The target is a winged helix-turn-helix transcriptional regulator from a Geminicoccaceae bacterium.

Target sequence: MSRLLDLEHFVPFRLNRLAGEISRRLSFVYGERFGIDIPQWRVIVTLGDGRNARAQDIANHTRMHKSSVSRAVSRLIARGLVERSSNDLDRREAPLQLTAEGERIFAELAPVVLDFEQCFLEGLEIGDRRSLQLLLDRLERKLGIGDT

Starting minibinder: GKLGELLVLSPEHRRVVFLYSAARITYLRRRLQLIEDPEERRRFIAEVFRRMRKRLVKIISRFMPGAAPALIERLADVTVELSQEEVARMLAAQ

Computed backbone of the complex, before any changes:
Amino acid sequence: MSRLLDLEHFVPFRLNRLAGEISRRLSFVYGERFGIDIPQWRVIVTLGDGRNARAQDIANHTRMHKSSVSRAVSRLIARGLVERSSNDLDRREAPLQLTAEGERIFAELAPVVLDFEQCFLEGLEIGDRRSLQLLLDRLERKLGIGDT
Amino acid sequence: GKLGELLVLSPEHRRVVFLYSAARITYLRRRLQLIEDPEERRRFIAEVFRRMRKRLVKIISRFMPGAAPALIERLADVTVELSQEEVARMLAAQ
Repeated sequence: MSRLLDLEHFVPFRLNRLAGEISRRLSFVYGERFGIDIPQWRVIVTLGDGRNARAQDIANHTRMHKSSVSRAVSRLIARGLVERSSNDLDRREAPLQLTAEGERIFAELAPVVLDFEQCFLEGLEIGDRRSLQLLLDRLERKLGIGDT
Repeated sequence: GKLGELLVLSPEHRRVVFLYSAARITYLRRRLQLIEDPEERRRFIAEVFRRMRKRLVKIISRFMPGAAPALIERLADVTVELSQEEVARMLAAQ
């Protein structure tokens, strides 16, 4: 490793490594139970959080490549978890939404992924957890993301 | 009562509505631990229920295609009111 960048203290590297490891571990939670991979989970959670989403909007929100989103959406439609909403607006791409079965799966997974977060943060005192949220908010605001 | 009004939903659809509501209450409880300022706590609680209501309207409309909008809104309101009562009991017990 080059001494030009000390990666163990380079914030972009550290955040990317943390996010990757967290995402991998979280995927065992939903993958084991529902056979959902990471791209599919990201589509489901985006739609379940109430975001209006054409496939492009999902790609932008999740920072996923468009082909990965398209493949995940196609698989979720084939599984009956996602559907296109009524096509009364744009003939090209109607917004996506969860089906009734998709809503059931999201509702069943929500408490489990919230428990994952709780366990992940275990060992941090409440003040440190507050500071973490504050710092994340400030960084996201600086980058123009999560500004809702 | 309020629970009785939800009987127009099928048992499976009621289960989903209750699971979603329980997850939102869990989320509220855990995030509220991170907020000390009473005004900020009130705003956060109000925002959670506002978003919950909007989502429940969408969820219930998917379960009851063709139902009158007023019925869908009422079922969402009933569900939010039940959740608000649960949160109130939870906070009073602290």

All structures and effects on binding described here come from computation, not from experiment.

The first mutant has asparagine in place of the binder's Arg24, which makes no steady target contact, and leucine in place of Arg55, which hydrogen-bonds to the backbone of target Gly48 and forms a salt bridge with target Glu103. Predicted binding is far weaker than for the starting design, which remains the reference. No reliable pose emerges. Leucine can make neither of Arg55's polar bonds, a likely cause, though Asn24 may contribute.

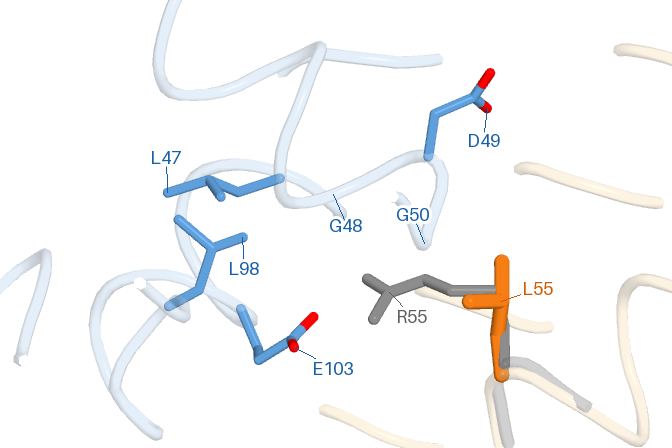
Leucine in place of binder Arg55 near target Gly48 and Glu103, with the old side chain gray, the new one orange and target residues blue. Only one of the repeated predictions is pictured each time, with dashes for its possible hydrogen bonds; only those that persist from model to model count as bonds in the text.

Next come phenylalanine in place of Tyr20, which grazes target Ala107, and leucine in place of Tyr27, which rests against target Leu114. Predicted binding is about the same, and neither mutation is kept. Phe20 still grazes Ala107, so the hydroxyl seems dispensable. Leu27 hardly reaches Leu114, a loss perhaps offset by small shifts elsewhere, including a new hydrogen bond from binder Arg30 to target Gln118.

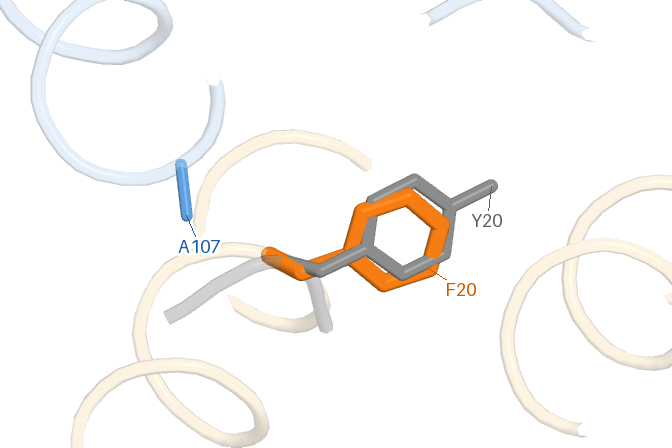
Phenylalanine in place of binder Tyr20, beside target Ala107.

Tyrosine in place of Arg15, the salt-bridge partner of target Glu108, is paired with valine in place of Thr79, which has no lasting target contact. Predicted binding is stronger, and this mutant becomes the reference. Tyr15 lies against Glu108, Val79 stays out of contact, and binder Lys58 gains a hydrogen bond to the backbone of target Gly50. A broad ring may serve better here than a flexible charge, but valine could also help indirectly.

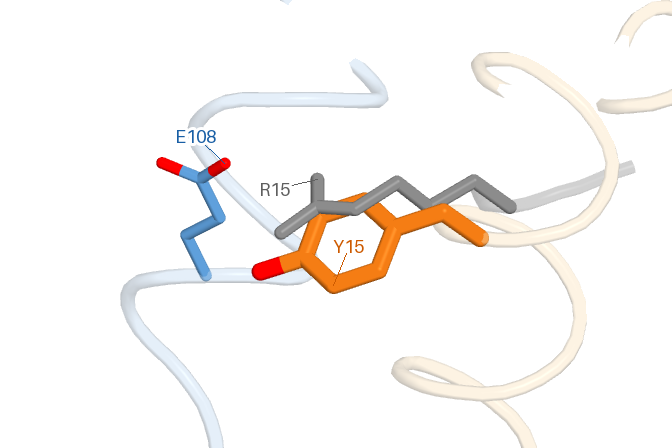
Tyrosine in place of binder Arg15, beside target Glu108.

The binder's Arg30 hydrogen-bonds to the backbone of target Leu114 and leans on target Gln118. With tyrosine in place of Arg30 and glutamine in place of Lys58, the residue bonded to target Gly50, predicted binding shows little change. The reference stands. Tyr30 covers Leu114 and Gln118 and hydrogen-bonds to target Asp115, while Gln58 only brushes Gly50. The new contacts may make up for the lost backbone bonds.

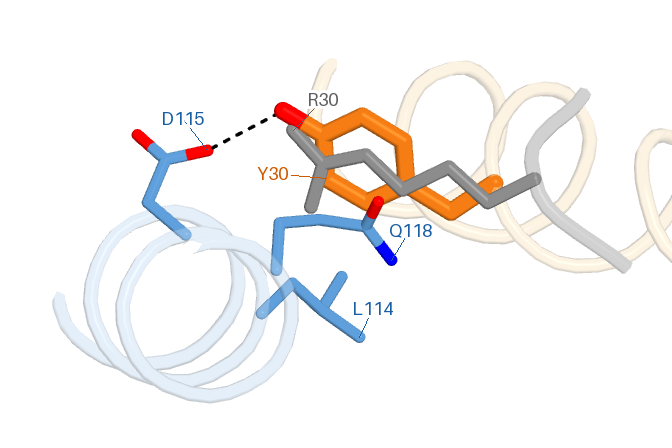
Tyrosine in place of binder Arg30, with target Leu114, Asp115 and Gln118.

Another mutant has leucine in place of Arg30, at target Leu114 and Gln118, and tryptophan in place of Leu34, which nestles against target Ile126, Arg129 and Arg130. The pair makes predicted binding much weaker and is dropped. Leu30 retains only Leu114, Trp34 retains only Arg129, and binder Arg55 loses its bond to target Gly48. Leucine cannot replace arginine's hydrogen bond, and the bulky indole may fit poorly enough to shift the binder.

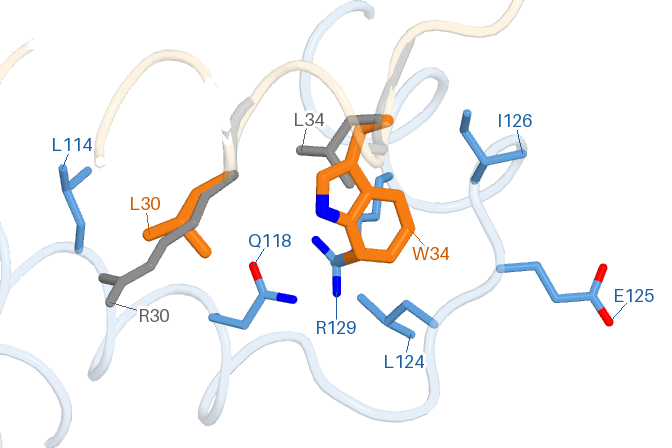
Leucine in place of binder Arg30 and tryptophan in place of Leu34 near target Leu114, Gln118, Ile126 and Arg129, with the old binder laid onto the new pose.

Glutamate in place of Tyr15, which lies on target Glu108, comes with leucine in place of Arg55, which bonds to target Gly48 and Glu103. Predicted binding is again far weaker, so the reference is unchanged. Glu15 has no steady contact, plausibly because Glu108 repels it. Leu55 touches target Asp49 and Gly50 but makes neither polar bond. Both Leu55 mutants fare badly, which suggests that arginine matters here, although each carries a second mutation.

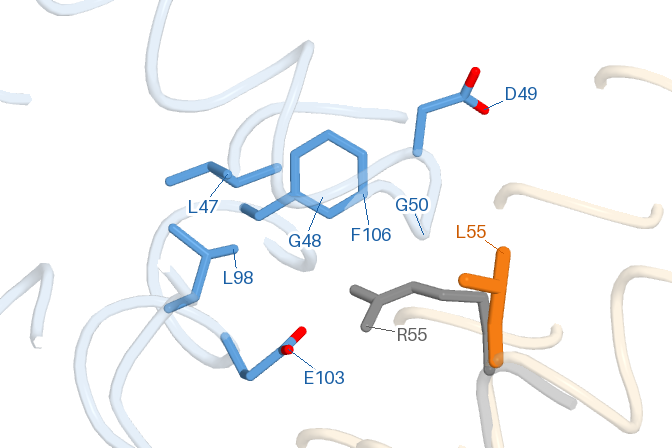
Leucine in place of binder Arg55, by target Gly48, Asp49, Gly50 and Glu103.

The binder's Leu19 sits against target Ala107 and Glu108, and its Leu34 against target Ile126, Arg129 and Arg130. Phenylalanine in place of Leu19 and aspartate in place of Leu34 give much weaker predicted binding and are discarded. The model finds no convincing pose. The ring may crowd Ala107, or aspartate may be too short and polar to replace leucine's packing, despite the target arginines nearby.

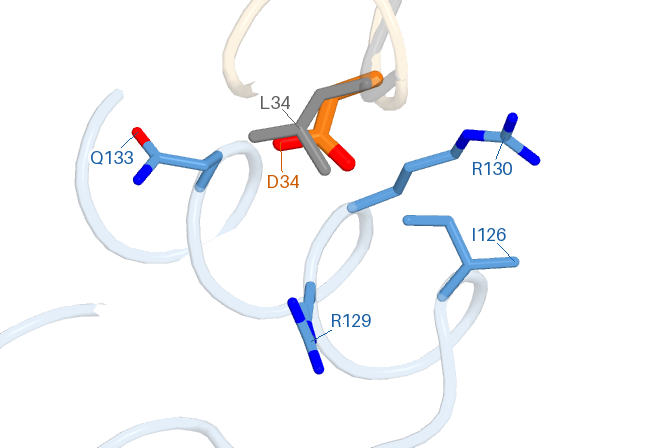
Aspartate in place of binder Leu34 near target Ile126, Arg129 and Arg130, with the mutant laid onto the earlier design's pose.

Phenylalanine in place of Leu19, at target Ala107 and Glu108, is now combined with glutamine in place of Arg62, which hydrogen-bonds to target Gln97 and the backbone of Leu98 and touches Glu103. Predicted binding is far weaker, and the reference holds. Once more the pose is uncertain. Phe19 is common to both of these mutants, but the shorter, neutral Gln62 could also be responsible.

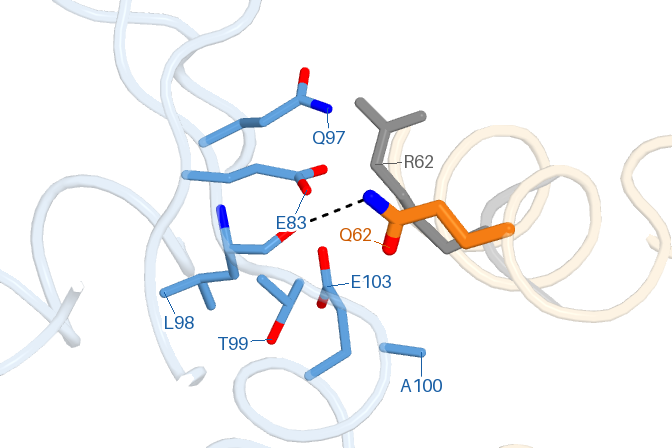
Glutamine in place of binder Arg62, near target Gln97, Leu98 and Glu103.

The following mutant carries histidine in place of Arg24, which has no regular target partner, and lysine in place of Arg30, which meets target Leu114 and Gln118. It is set aside, as predicted binding is much weaker. His24 makes no steady contact either. Lys30 still touches both target residues, but its hydrogen bond goes to Gln118 instead of the Leu114 backbone, and binder Arg55 loses target Gly48. Positive charge alone may not suffice at position 30, or Arg24 may have an indirect role; these modest changes do not fully explain the drop.

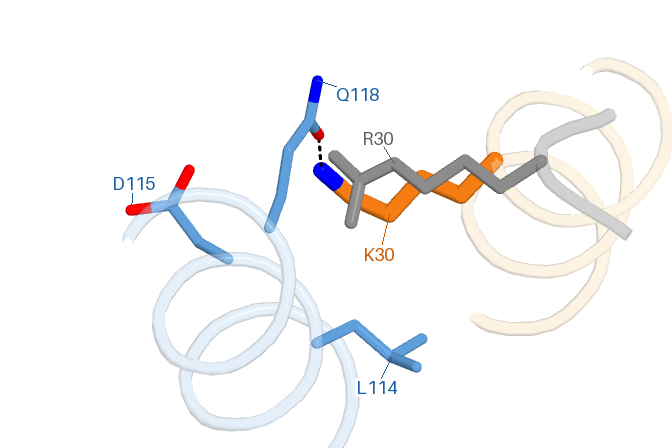
Lysine in place of binder Arg30, with target Leu114, Asp115 and Gln118.

The binder's Ala23 lightly touches target Ala110, Pro111 and Leu114, while its Arg62 bonds to target Gln97 and Leu98. With proline in place of Ala23 and lysine in place of Arg62, predicted binding is far weaker, and neither is retained. No dependable pose is found. Proline probably distorts the binder's second helix, and lysine may be unable to reproduce arginine's spread of hydrogen bonds.

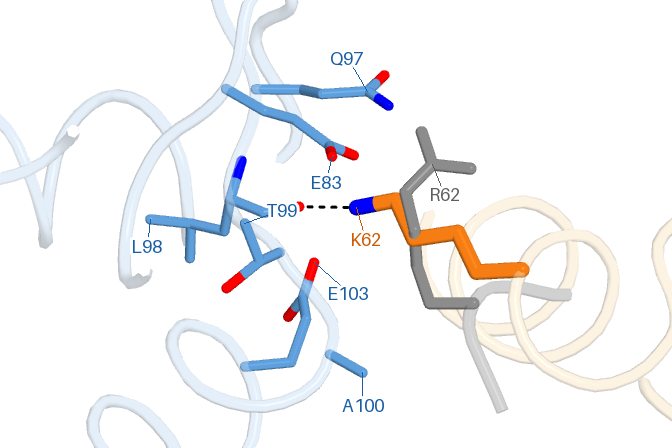
Lysine in place of binder Arg62, near target Gln97, Leu98 and Glu103.

Phenylalanine in place of Tyr20, which in this reference rests on target Phe106, is joined by methionine in place of Ala23, close to target Ala110, Pro111 and Leu114. Much weaker predicted binding leaves the reference as it is. The complex has no well-defined pose. Since Phe20 was tolerated in an earlier pairing, methionine is the likelier culprit, perhaps too large for the space where the helices meet.

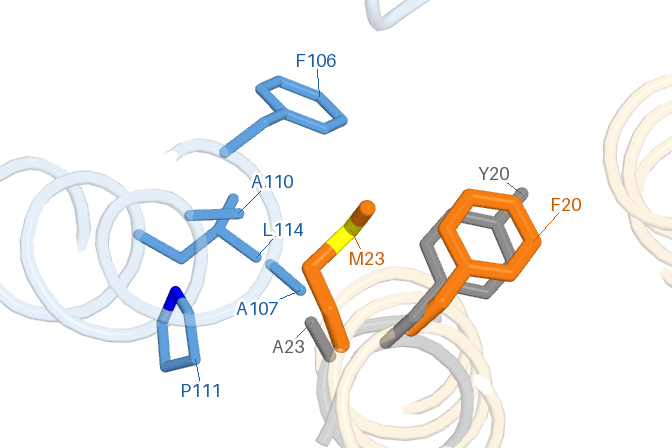
Phenylalanine in place of binder Tyr20 and methionine in place of Ala23, facing target Phe106, Ala110, Pro111 and Leu114.

Tryptophan in place of Tyr27, which by now only skims target Leu114, accompanies glutamine in place of Lys58, bonded to the backbone of target Gly50. The result is stronger predicted binding and a new reference containing both. Trp27 presses against Leu114, though binder Thr26 loses its contact there, and Gln58 barely reaches Gly50. The larger ring plausibly covers the hydrophobic leucine better, but its effect is not isolated from that of Gln58.

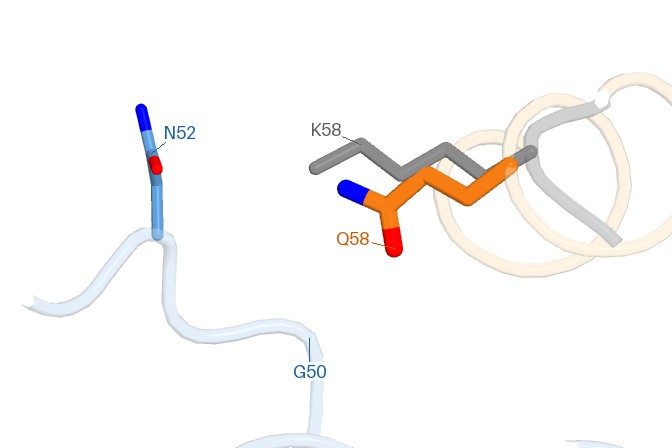
Glutamine in place of binder Lys58, near target Gly50 and Asn52.

A further mutant has lysine in place of Leu19, against target Ala107 and Glu108, and tyrosine in place of Arg30, at target Leu114 and Gln118. Predicted binding is weaker, and the mutant is not adopted. Lys19 preserves leucine's contacts, whereas Tyr30 touches only Gln118, without the Leu114 contact or Asp115 bond it made previously. That loss is a likely cause, and suggests that tyrosine's fit depends on its neighbours, which now include binder Trp27.

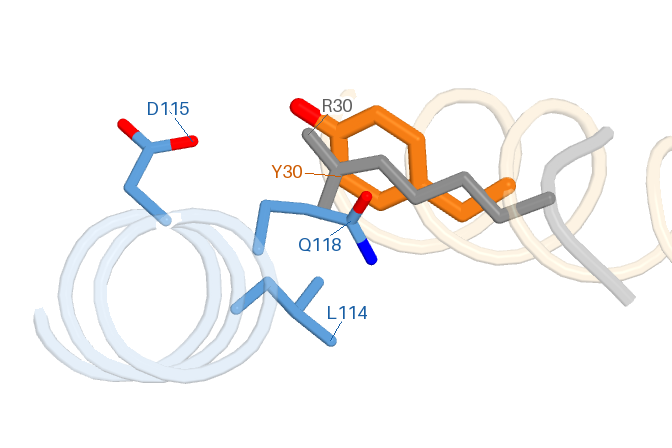
Tyrosine in place of binder Arg30, near target Leu114, Asp115 and Gln118.

The binder's Arg31 just brushes target Gln133, and its Gln33 makes a backbone hydrogen bond with target Arg130. Glutamine in place of Arg31 and tyrosine in place of Gln33 leave predicted binding essentially unchanged and are not carried forward. Both contacts persist, as might be expected for a marginal touch and a main-chain bond. Binder Glu12 also comes near the like-charged target Glu101, with no evident net cost.

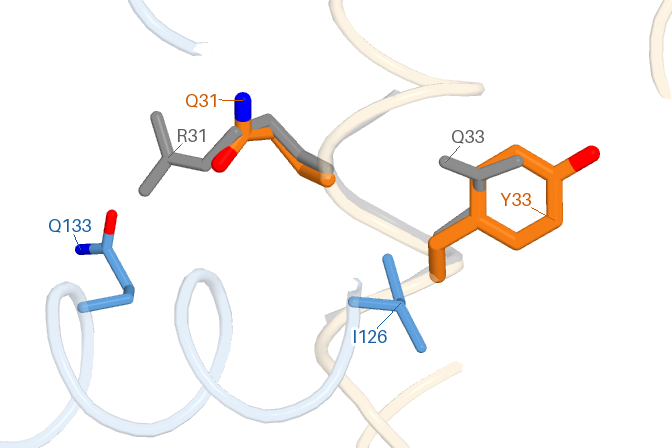
Glutamine in place of binder Arg31 and tyrosine in place of Gln33, near target Ile126 and Gln133.

Serine in place of Leu7, which makes no steady target contact, is tried with lysine in place of Leu19, at target Ala107 and Glu108. Predicted binding is stronger, making this mutant the reference. Ser7 stays out of contact, Lys19 lies along both target residues, and binder Tyr15 gains a hydrogen bond to Glu108. Lysine's slim chain can pack like leucine while bringing positive charge near the glutamate, though no salt bridge appears and Ser7 may share the credit. The earlier setback with Lys19 therefore more likely reflects Tyr30.

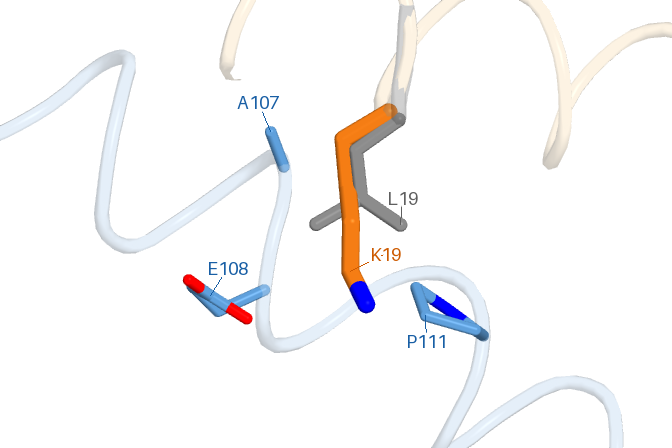
Lysine in place of binder Leu19, with target Ala107, Glu108 and Pro111.

That mutant is the best overall, with a confidently modelled interface and far stronger predicted binding than the start. It carries Ser7, Tyr15, Lys19, Trp27, Gln58 and Val79.

Final minibinder: GKLGELSVLSPEHRYVVFKYSAARITWLRRRLQLIEDPEERRRFIAEVFRRMRKRLVQIISRFMPGAAPALIERLADVVVELSQEEVARMLAAQ

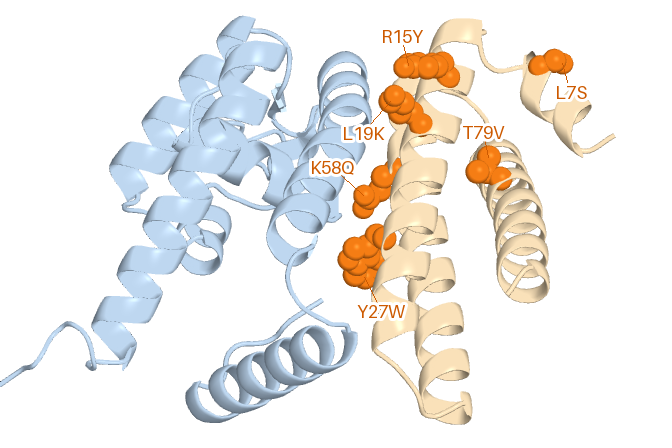
The whole final complex, with the target pale blue, the binder pale orange and side chains that differ from the start as orange spheres.

The predictions favor a binder whose second helix lies along the target from Arg104 to Arg130. On that helix they favor tyrosine at position 15 and lysine at 19 by target Glu108, a small residue at 23, a large aromatic at 27 against target Leu114, and leucine at 34 against target Arg129 and Arg130. Three binder arginines look worth keeping: Arg30 for target Asp115 and the Leu114 backbone, and, on the third helix, Arg55 and Arg62 for target Glu103 and the backbones of Gly48 and Leu98. Binder positions 31, 33 and 58 appear more forgiving.

Because the mutations come in pairs, individual blame is uncertain, but the predictions argue against an acid at binder position 15, phenylalanine at 19, proline or methionine at 23, and tryptophan or aspartate at 34. They also discourage replacing those three arginines, even with lysine where it is tried, and suggest caution with Arg24 despite its lack of steady target contact.